User: The target is carboxy-S-adenosyl-L-methionine synthase from Campylobacter concisus.

Target sequence: MRDEIFKEPISKQFEFDDFVASVFDDMISRSVPFYDVSSNLNAKLLAKILPKSAKVCDLGCSTANSLLLLNNLRNDLVLSGVDNSEAMLANAKNKAKAYGASINFILADITECELAGFDAVLANYTLQFIRPPKRADLVQKIYNGLNENGVFLFSEKIIFEDKKLTKSVIEIYEDYKQAQGYSRYEIAQKREALENVLVPYTEEENRNLALNAGFKRVESTFKWGNFMSFLAFK

Starting minibinder: SRIDELIEELEDFAEENFPPEELEELVELLEEVRDLVDNGGDLDDIIDVLKDILRLIKSVFIGDFDNFWQAFRILMELRYAIVNQ

Here is the predicted structure of the unmutated complex.
């Protein structure tokens, strides 16, 4: 049987999509310490705890990395991804098709989309870009929409109540970024700009965000410096 | 056009976030994209230039996923607009 009959035009676009995915994975792993470790751990945890044929929604799914990890671990899961970028969803659909994954992609603003009937909702580095009042509203909507015993997994940059500790952890992260090729000047300029735009929460504030929405329990699944993943149980 | 709007959006983002030499390189690559699109150039040639733009974005934003992501999304929208014109 011939494996490749019409490769030239289709192959060029698939090569581009593969390159895009490769660049995206490289960049996030350089910017989020131990990203591969934490993303794989979180996917494995979900795979172990979710019921058969569980419905999973990834908010701000981007190129569908989390959903594809889950699909590889459990092909019985019913996977949905939400993003407000039509172009990002087109790339995510092509990537999913190339890997034989069946994912329902939804073009919507995550603060305005319907979230009903899911057994898990994921939000990795998504909440930190939402203003605090809308952030609480989104988490409340997630809680209300989850099925009984559903879970909410989310990952965030954090700060500490102790300002000296926060400064020290930020310096450790800047050393990590310098090892990834950034100059001290570039790192310092970017940090100052982000401090005025991002509204990072402490670990406790992130836990309370979920607890105040009604989640019974919130566990930490991963922590490195100022990066953290949480698993909240309905 | 939508393609022109996305090229300008990426240039505007880069004016604020790229070092000067890399900004000049990006502008040249985006001019090449515009020329190929305007003259009915081969999609494969346009995709090759988009790959070069993505390599440049990666090199500029090593260790800065937030800025990488913003430039990356604009580039993906530009690719989408070109493919579907």
């Amino acid at each position: 049987m011939r494996d490749e009959i019409f490769k030239e035009p289709i192959s060029k676009q698939f090569e581009f999509d593969d390159f895009v995915a490769s660049v995206f994975d490289d960049m996030i792993s350089r910017s989020v310490p131990f990203y591969d470790v934490s993303s794989n751990l979180n996917a494995k945890l979900l795979a172990k705890i979710l019921p058969k044929s569980a419905k999973v929604c990834d908010l701000g799914c981007s190129t569908a990395n989390s959903l594809l990890l889950l699909n590889n671990l459990r092909n019985d899961l019913v996977l949905s991804g939400v993003d407000n970028s039509e172009a990002m969803l087109a790339n995510a659909k092509n990537k999913a098709k190339a890997y034989g994954a069946s994912i329902n992609f939804i073009l919507a603003d995550i603060t305005e989309c319907e979230l009903a009937g899911f057994d898990a909702v994921l939000a990795n580095y998504t909440l930190q870009f939402i203003r605090p009042p809308k952030r609480a509203d989104l988490v409340q909507k997630i809680y209300n929409g989850l099925n009984e015993n559903g879970v909410f997994l989310f990952s965030e940059k954090i700060i500490f109540e102790d300002k000296k500790l926060t400064k020290s952890v930020i310096e450790i992260y800047e050393d990590y970024k310098q090892a990834q090729g950034y100059s001290r000047y570039e790192i310092a300029q970017k940090r100052e700009a982000l401090e005025n735009v991002l509204v990072p929460y402490t670990e406790e504030e992130n836990r309370n965000l979920a607890l105040n929405a009604g989640f019974k329990r919130v566990e930490s699944t991963f922590k490195w410096g100022n990066f953290m993943s949480f698993l909240a149980f309905k | 056009s939508r393609i022109d709007e996305l090229i300008e959006e990426l240039e505007d983002f880069a004016e604020e976030n790229f070092p000067p030499e890399e900004l000049e390189e990006l502008v040249e690559l985006l001019e090449e994209v515009r020329d190929l699109v305007d003259n009915g150039g081969d999609l494969d040639d346009i995709i090759d230039v988009l790959k070069d733009i993505l390599r440049l974005i990666k090199s500029v934003f090593i260790g800065d996923f937030d800025n990488f992501w913003q430039a990356f999304r604009i580039l993906m929208e530009l690719r989408y607009a070109i493919v579907n014109q």

Reply: Every structure and binding effect here is a computational prediction, not a measurement.

User: Do the binder substitutions F68I, R73L and R79N bring about stronger binding than the starting design's?

Reply: No, predicted binding weakens greatly. Originally, binder F68 rests against target V23, F24 and M27, while binder R73 and R79 form salt bridges with target D83 and D17. The replacements remove a ring and two charges, but the variant has no reliable pose to show which loss matters. The starting design remains the template.

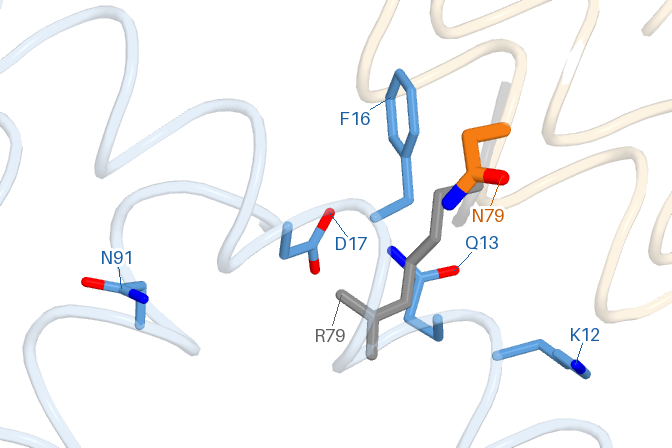
R79N near target F16 and D17, with the old side chain gray, the new one orange and target residues blue. In every panel, a dashed line is a polar contact in that particular model; a bond that most other predictions lack is treated as absent in the text.

User: I'm worried K51L with D66I might wreck binding. Should I be?

Reply: Yes, binding is predicted to worsen. Binder L51 still touches target F16 and F19. Binder I66 adds contact with target L194 and L198 but gives up the salt bridge to K157, which may be worth more than the added packing.

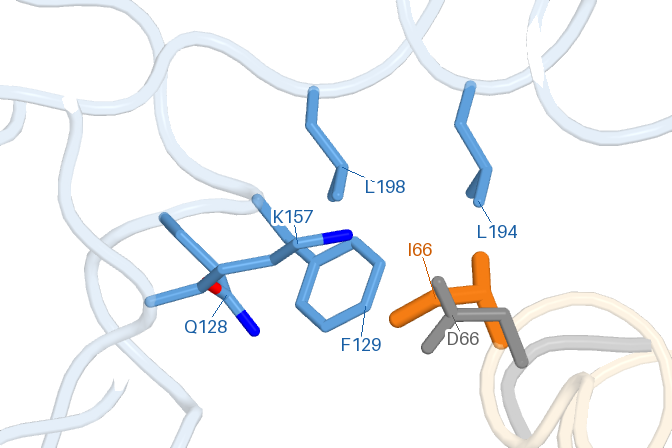
D66I among target F129, K157, L194 and L198.

User: Is the variant with L50V and K51F expected to keep, gain or lose binding?

Reply: It is expected to keep it. Both positions still meet target F16, and binder F51 retains the contact with target F19. A ring apparently offers little over lysine's hydrocarbon stem in this pairing, and the template stays.

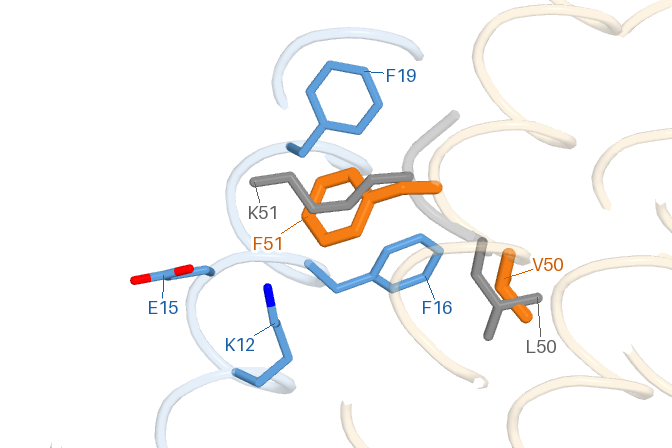
L50V and K51F beside target F16 and F19.

User: Is the variant with N17Y, D44S and W69E going to bind worse?

Reply: No, it is predicted to bind better, and becomes the template. Binder W69 lies against target F24, S62 and M88, whereas E69 hydrogen-bonds to that serine. Binder Y17 only grazes target A193, and S44 loosens the contact with target K12. No single substitution can take the credit.

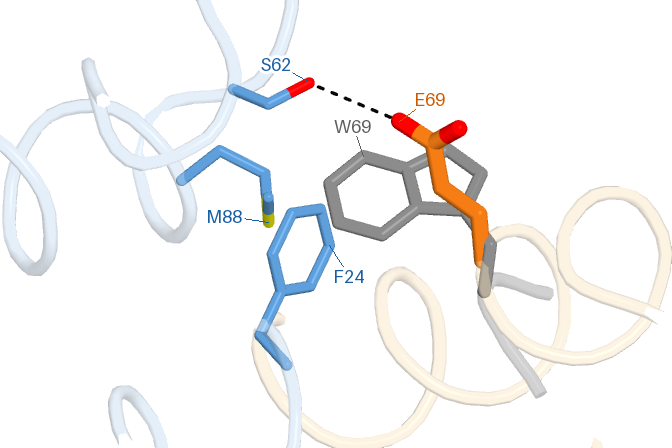
W69E near target F24, S62 and M88.

User: Explain what K51I, G63L and F68Y do to binding.

Reply: They severely impair predicted binding, leaving no dependable pose. Isoleucine cannot keep binder K51's salt bridge to target E15, leucine restricts a flexible glycine position in the loop, and tyrosine adds a hydroxyl where binder F68 meets nonpolar target V23, F24 and M27. Any of these could contribute.

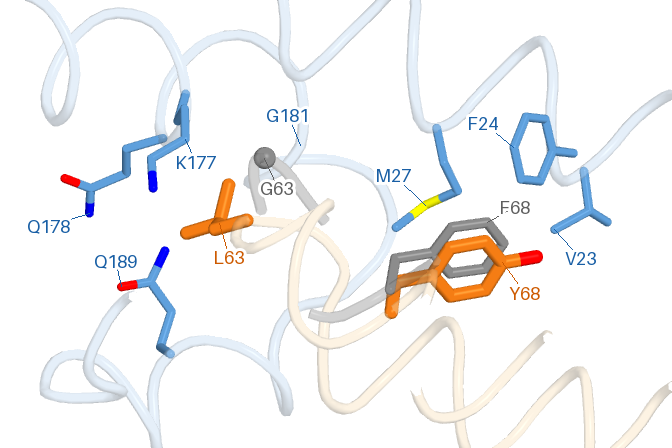
G63L and F68Y with target V23, F24, M27 and K177.

User: Does L36M give stronger binding than the template's?

Reply: No, computed binding about matches it, so the template stays. Neither side chain at this position in binder helix 2 touches the target consistently.

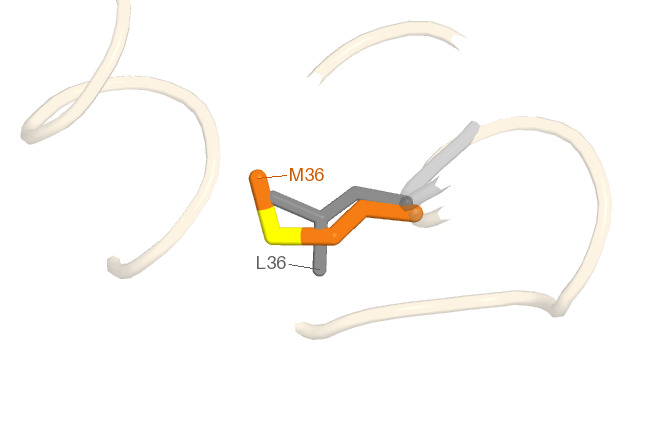
L36M, with no target residue close enough to draw.

User: I'm worried about L26A with N67S. Should I be?

Reply: No, predicted binding improves slightly, and both join the template. Binder position 26 makes no lasting target contact either way, while S67 in helix 4 just brushes target L194. The contacts do not explain the gain.

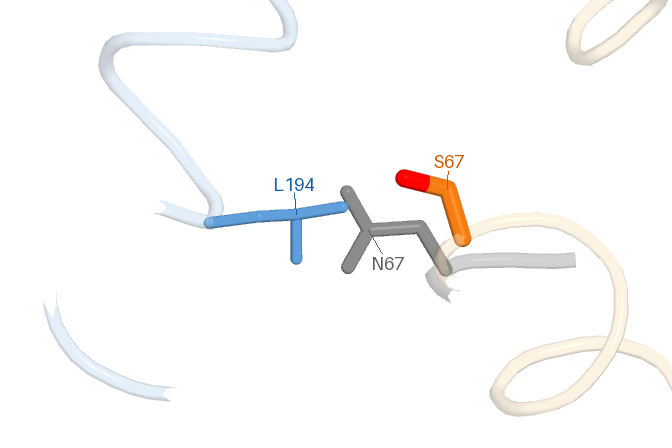
N67S beside target L194.

User: Would L75F keep, gain or lose binding?

Reply: It is predicted to gain, and is carried forward. Binder L75 in helix 4 has no stable target contact, but phenylalanine reaches target F16. Packing between the rings plausibly helps, although hydrogen bonds also appear from binder G63 to target K177 and from binder D66 to target Q128.

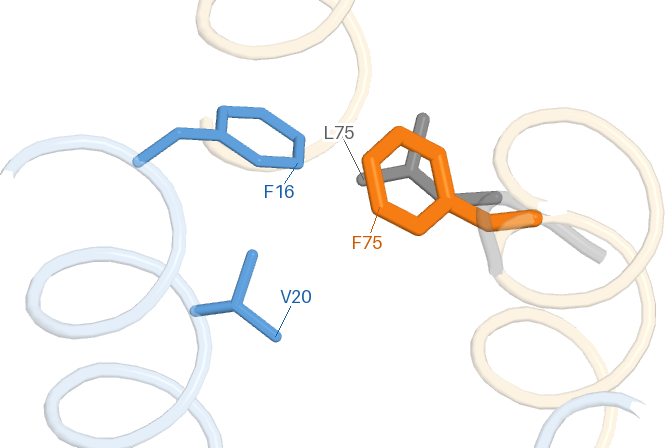
L75F near target F16 and V20.

User: Is the F61W variant going to bind worse?

Reply: Yes, modelled binding is worse. At the end of binder helix 3, tryptophan firms up a marginal contact with target M27, but hydrogen bonds to target K177 and S85 disappear elsewhere. The larger ring may disturb how the binder sits.

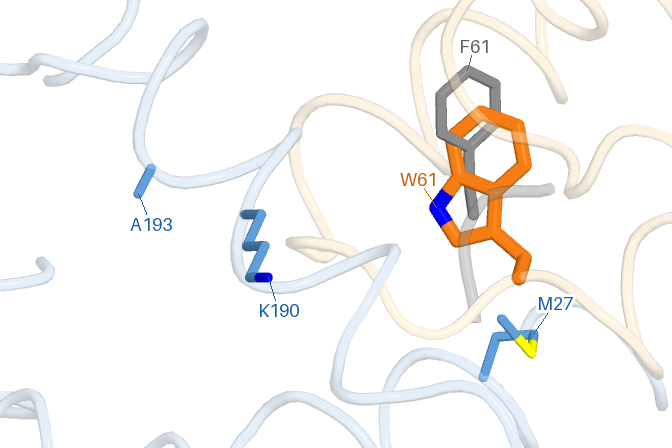
F61W with target M27, K190 and A193.

User: Explain what I62Y and F65W do to binding.

Reply: They impair predicted binding. Binder Y62 keeps target Y182 and adds a hydrogen bond to the target's G181 backbone. Binder W65 keeps target F24, M27 and I28 and extends to S31 and V32. However, binder F75 loses target F16, so the extra bulk may cost fit elsewhere.

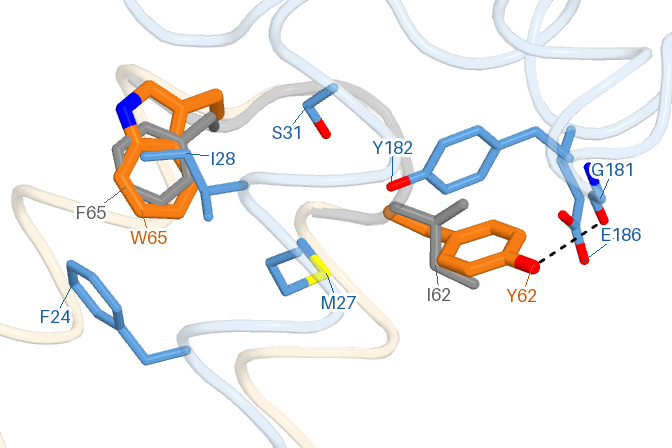
I62Y and F65W near target F24, M27, I28 and Y182.

User: Do R73N and E77Y strengthen binding?

Reply: No, predicted binding falls sharply. Binder R73 loses its salt bridge to target D83, and binder E77 loses hydrogen bonds to target S85 and the backbone of E86 and A87. Both replacements merely skim the surface, suggesting that this patch needs well-placed polar partners.

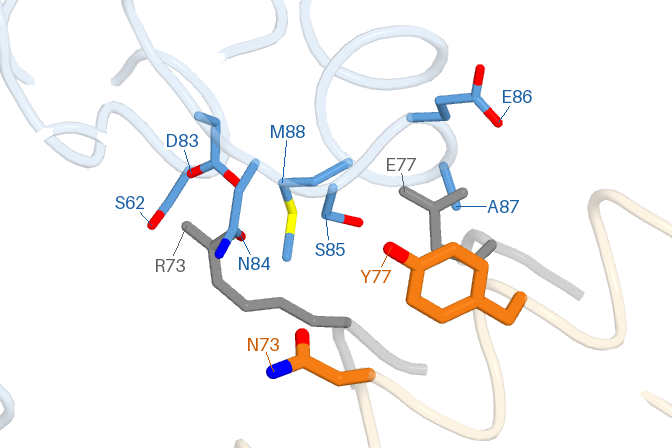
R73N and E77Y beside target D83, S85, E86 and A87.

User: Should I worry that G63H might damage binding?

Reply: Yes, binding is expected to worsen. Binder G63 hydrogen-bonds through its backbone to target K177 and Y182. Histidine holds both residues and reaches target R184, Y185 and A188, but hydrogen bonds to target Q128 and A87 vanish elsewhere. Glycine may let the loop seat helix 4 better.

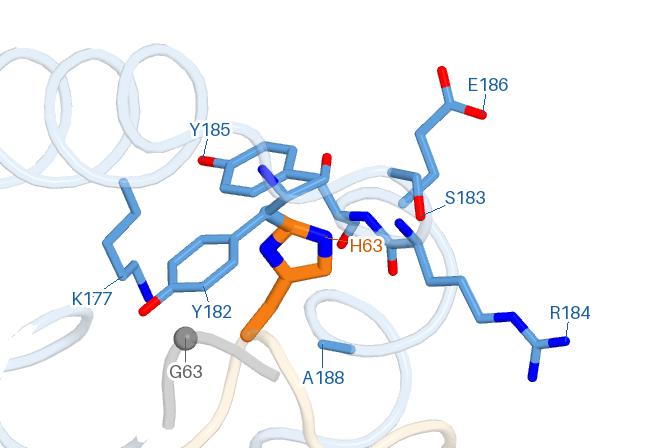
G63H among target K177, Y182, R184 and Y185.

User: Is R73T likely to keep, gain or lose binding?

Reply: It is predicted to lose a great deal. Binder R73 pairs with target D83 and leans on M88, while threonine makes no persistent contact. This lone substitution isolates the position, where arginine's reach and positive charge probably both matter.

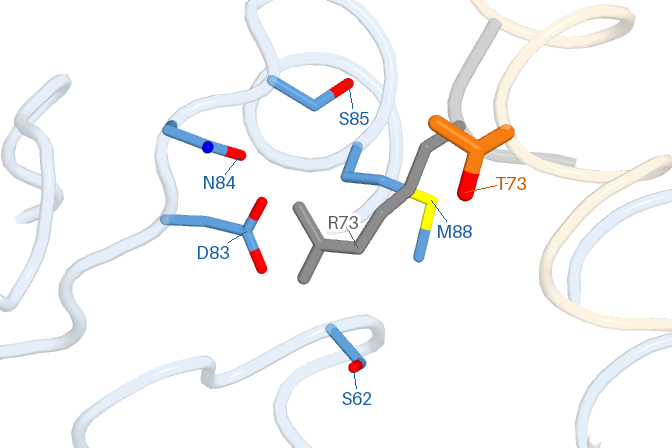
R73T near target D83 and M88.

User: Will the variant with S59E, I62Y and M76V bind worse?

Reply: Yes, according to the prediction. Binder E59 brings a negative charge close to target E186, and the shorter V76 loses methionine's contacts with target V20 and N91. Repulsion or lost packing may outweigh binder Y62's new hydrogen bond to target R30.

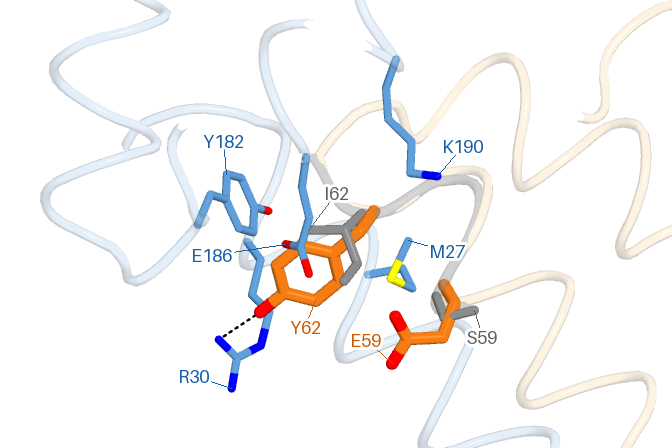
S59E and I62Y with target R30, Y182, E186 and K190.

User: Explain what F68L with M76Y does to binding.

Reply: It greatly weakens computed binding, and the pose shifts. Binder L68 keeps only target M27, losing V23 and F24. Binder Y76 gains hydrogen bonds to target A21 and N91, yet binder F65 and F72 lose some packing. Shrinking one side chain while enlarging another may unseat helix 4.

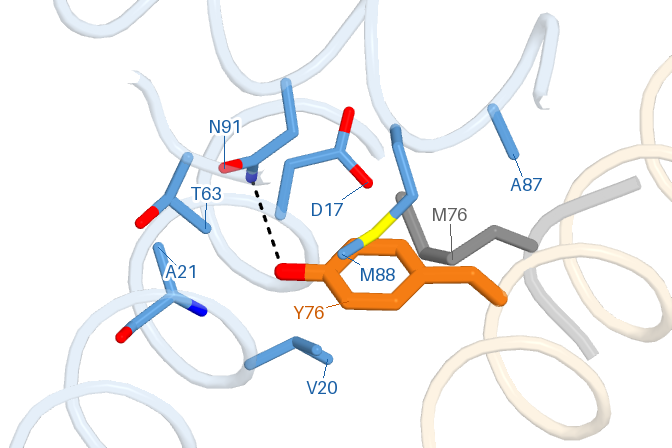
M76Y among target V20, A21, M88 and N91.

User: Do Y17L, I62D and R79S bring about stronger binding?

Reply: No, predicted binding is about level, and the template stays. Binder L17, D62 and S79 retain contact with target A193, Y182 and F16, respectively. Binder R79's salt bridge to target D17 is gone, so it seems dispensable, unless a new hydrogen bond from binder D62 to the target's S183 backbone compensates.

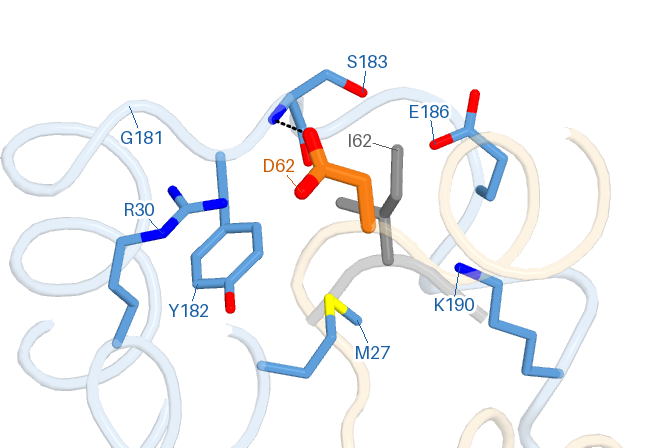
I62D near target R30, Y182 and S183.

User: I'm worried Y17N with S67T might hurt binding. Should I be?

Reply: Probably, as the prediction leans toward weaker binding. In the current template, binder Y17 lies against target A193 and L194, and binder S67 also meets that leucine. Both replacements turn toward target R191, so leaving the nonpolar patch may be the cost.

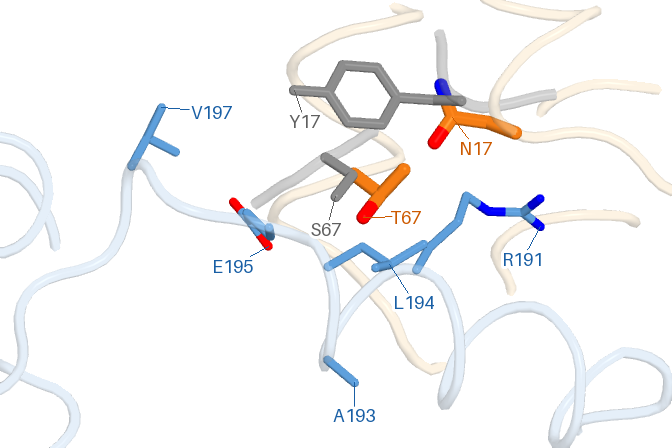
Y17N and S67T beside target R191, A193 and L194.

User: Would K58A with I62D keep, gain or lose binding?

Reply: It is expected to keep it, leaving the template unchanged. Binder A58 gives up the salt bridge to target D26 and most contact with V23 and M27. Binder D62 gains a salt bridge to target R30, which may offset that despite the like charge of nearby target E186.

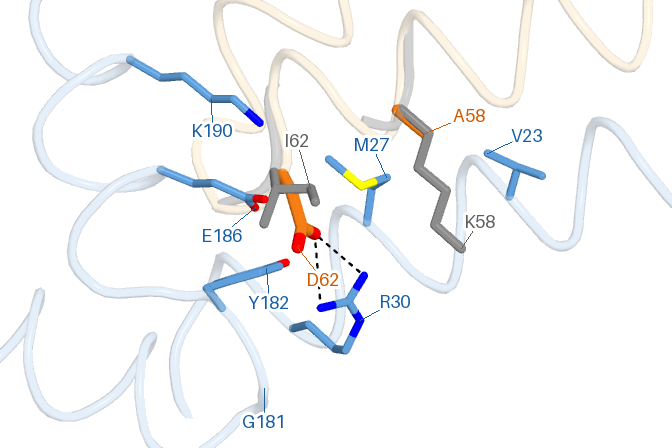
K58A and I62D with target V23, M27, R30 and E186.

User: Is the E69L variant going to bind worse?

Reply: No, it is predicted to bind about equally, and is not adopted. Leucine trades the hydrogen bond to target S62 for packing against target F24, so this position seems to accept either chemistry.

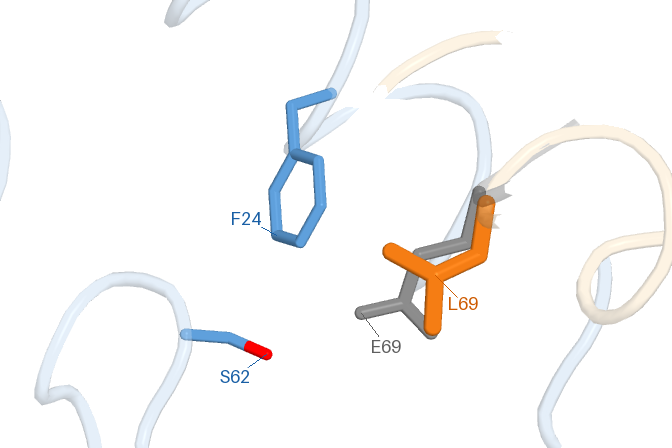
E69L near target F24 and S62.

User: Which design is best overall, and what does this target want from a binder?

Reply: The best carries N17Y, L26A, D44S, N67S, W69E and L75F, and is predicted to bind far better than the start, with a confidently modelled interface.

Final sequence: SRIDELIEELEDFAEEYFPPEELEEAVELLEEVRDLVDNGGDLSDIIDVLKDILRLIKSVFIGDFDSFEQAFRIFMELRYAIVNQ

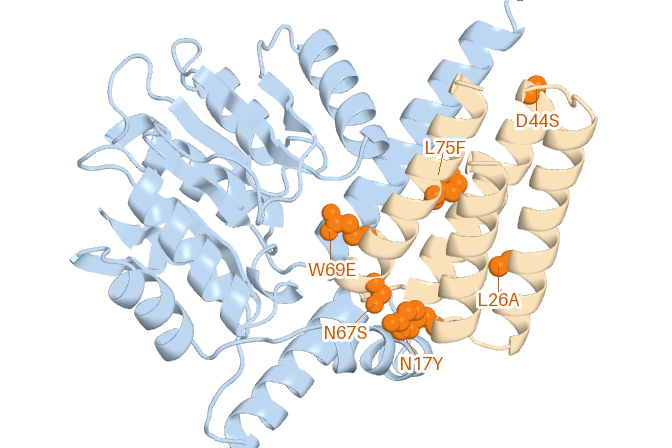
The final complex, with the target pale blue, the binder pale orange and side chains that differ from the start as orange spheres.

The predictions favor an interface carried by binder helix 4. Its F65, F68, F72, F75 and M76 cover the target's nonpolar F16, V20, V23, F24, M27 and M88. Alongside them, binder R73 pairs with target D83, binder D66 pairs with target K157, and binder E77 hydrogen-bonds around target S85. Single substitutions directly support arginine at binder position 73, phenylalanine at 75 and glycine at 63 in the preceding loop. The case for the others rests on contacts or combined substitutions.

Binder position 69 accepts glutamate or leucine, and positions 50, 51, 58, 62 and 79 tolerate certain changes in combination. The predictions disfavor replacing binder R73 with shorter, uncharged residues or adding bulk at F61 or G63, and every variant that replaces F68 fares far worse. Extra local contacts tend not to pay when they disturb those that helix 4 already makes.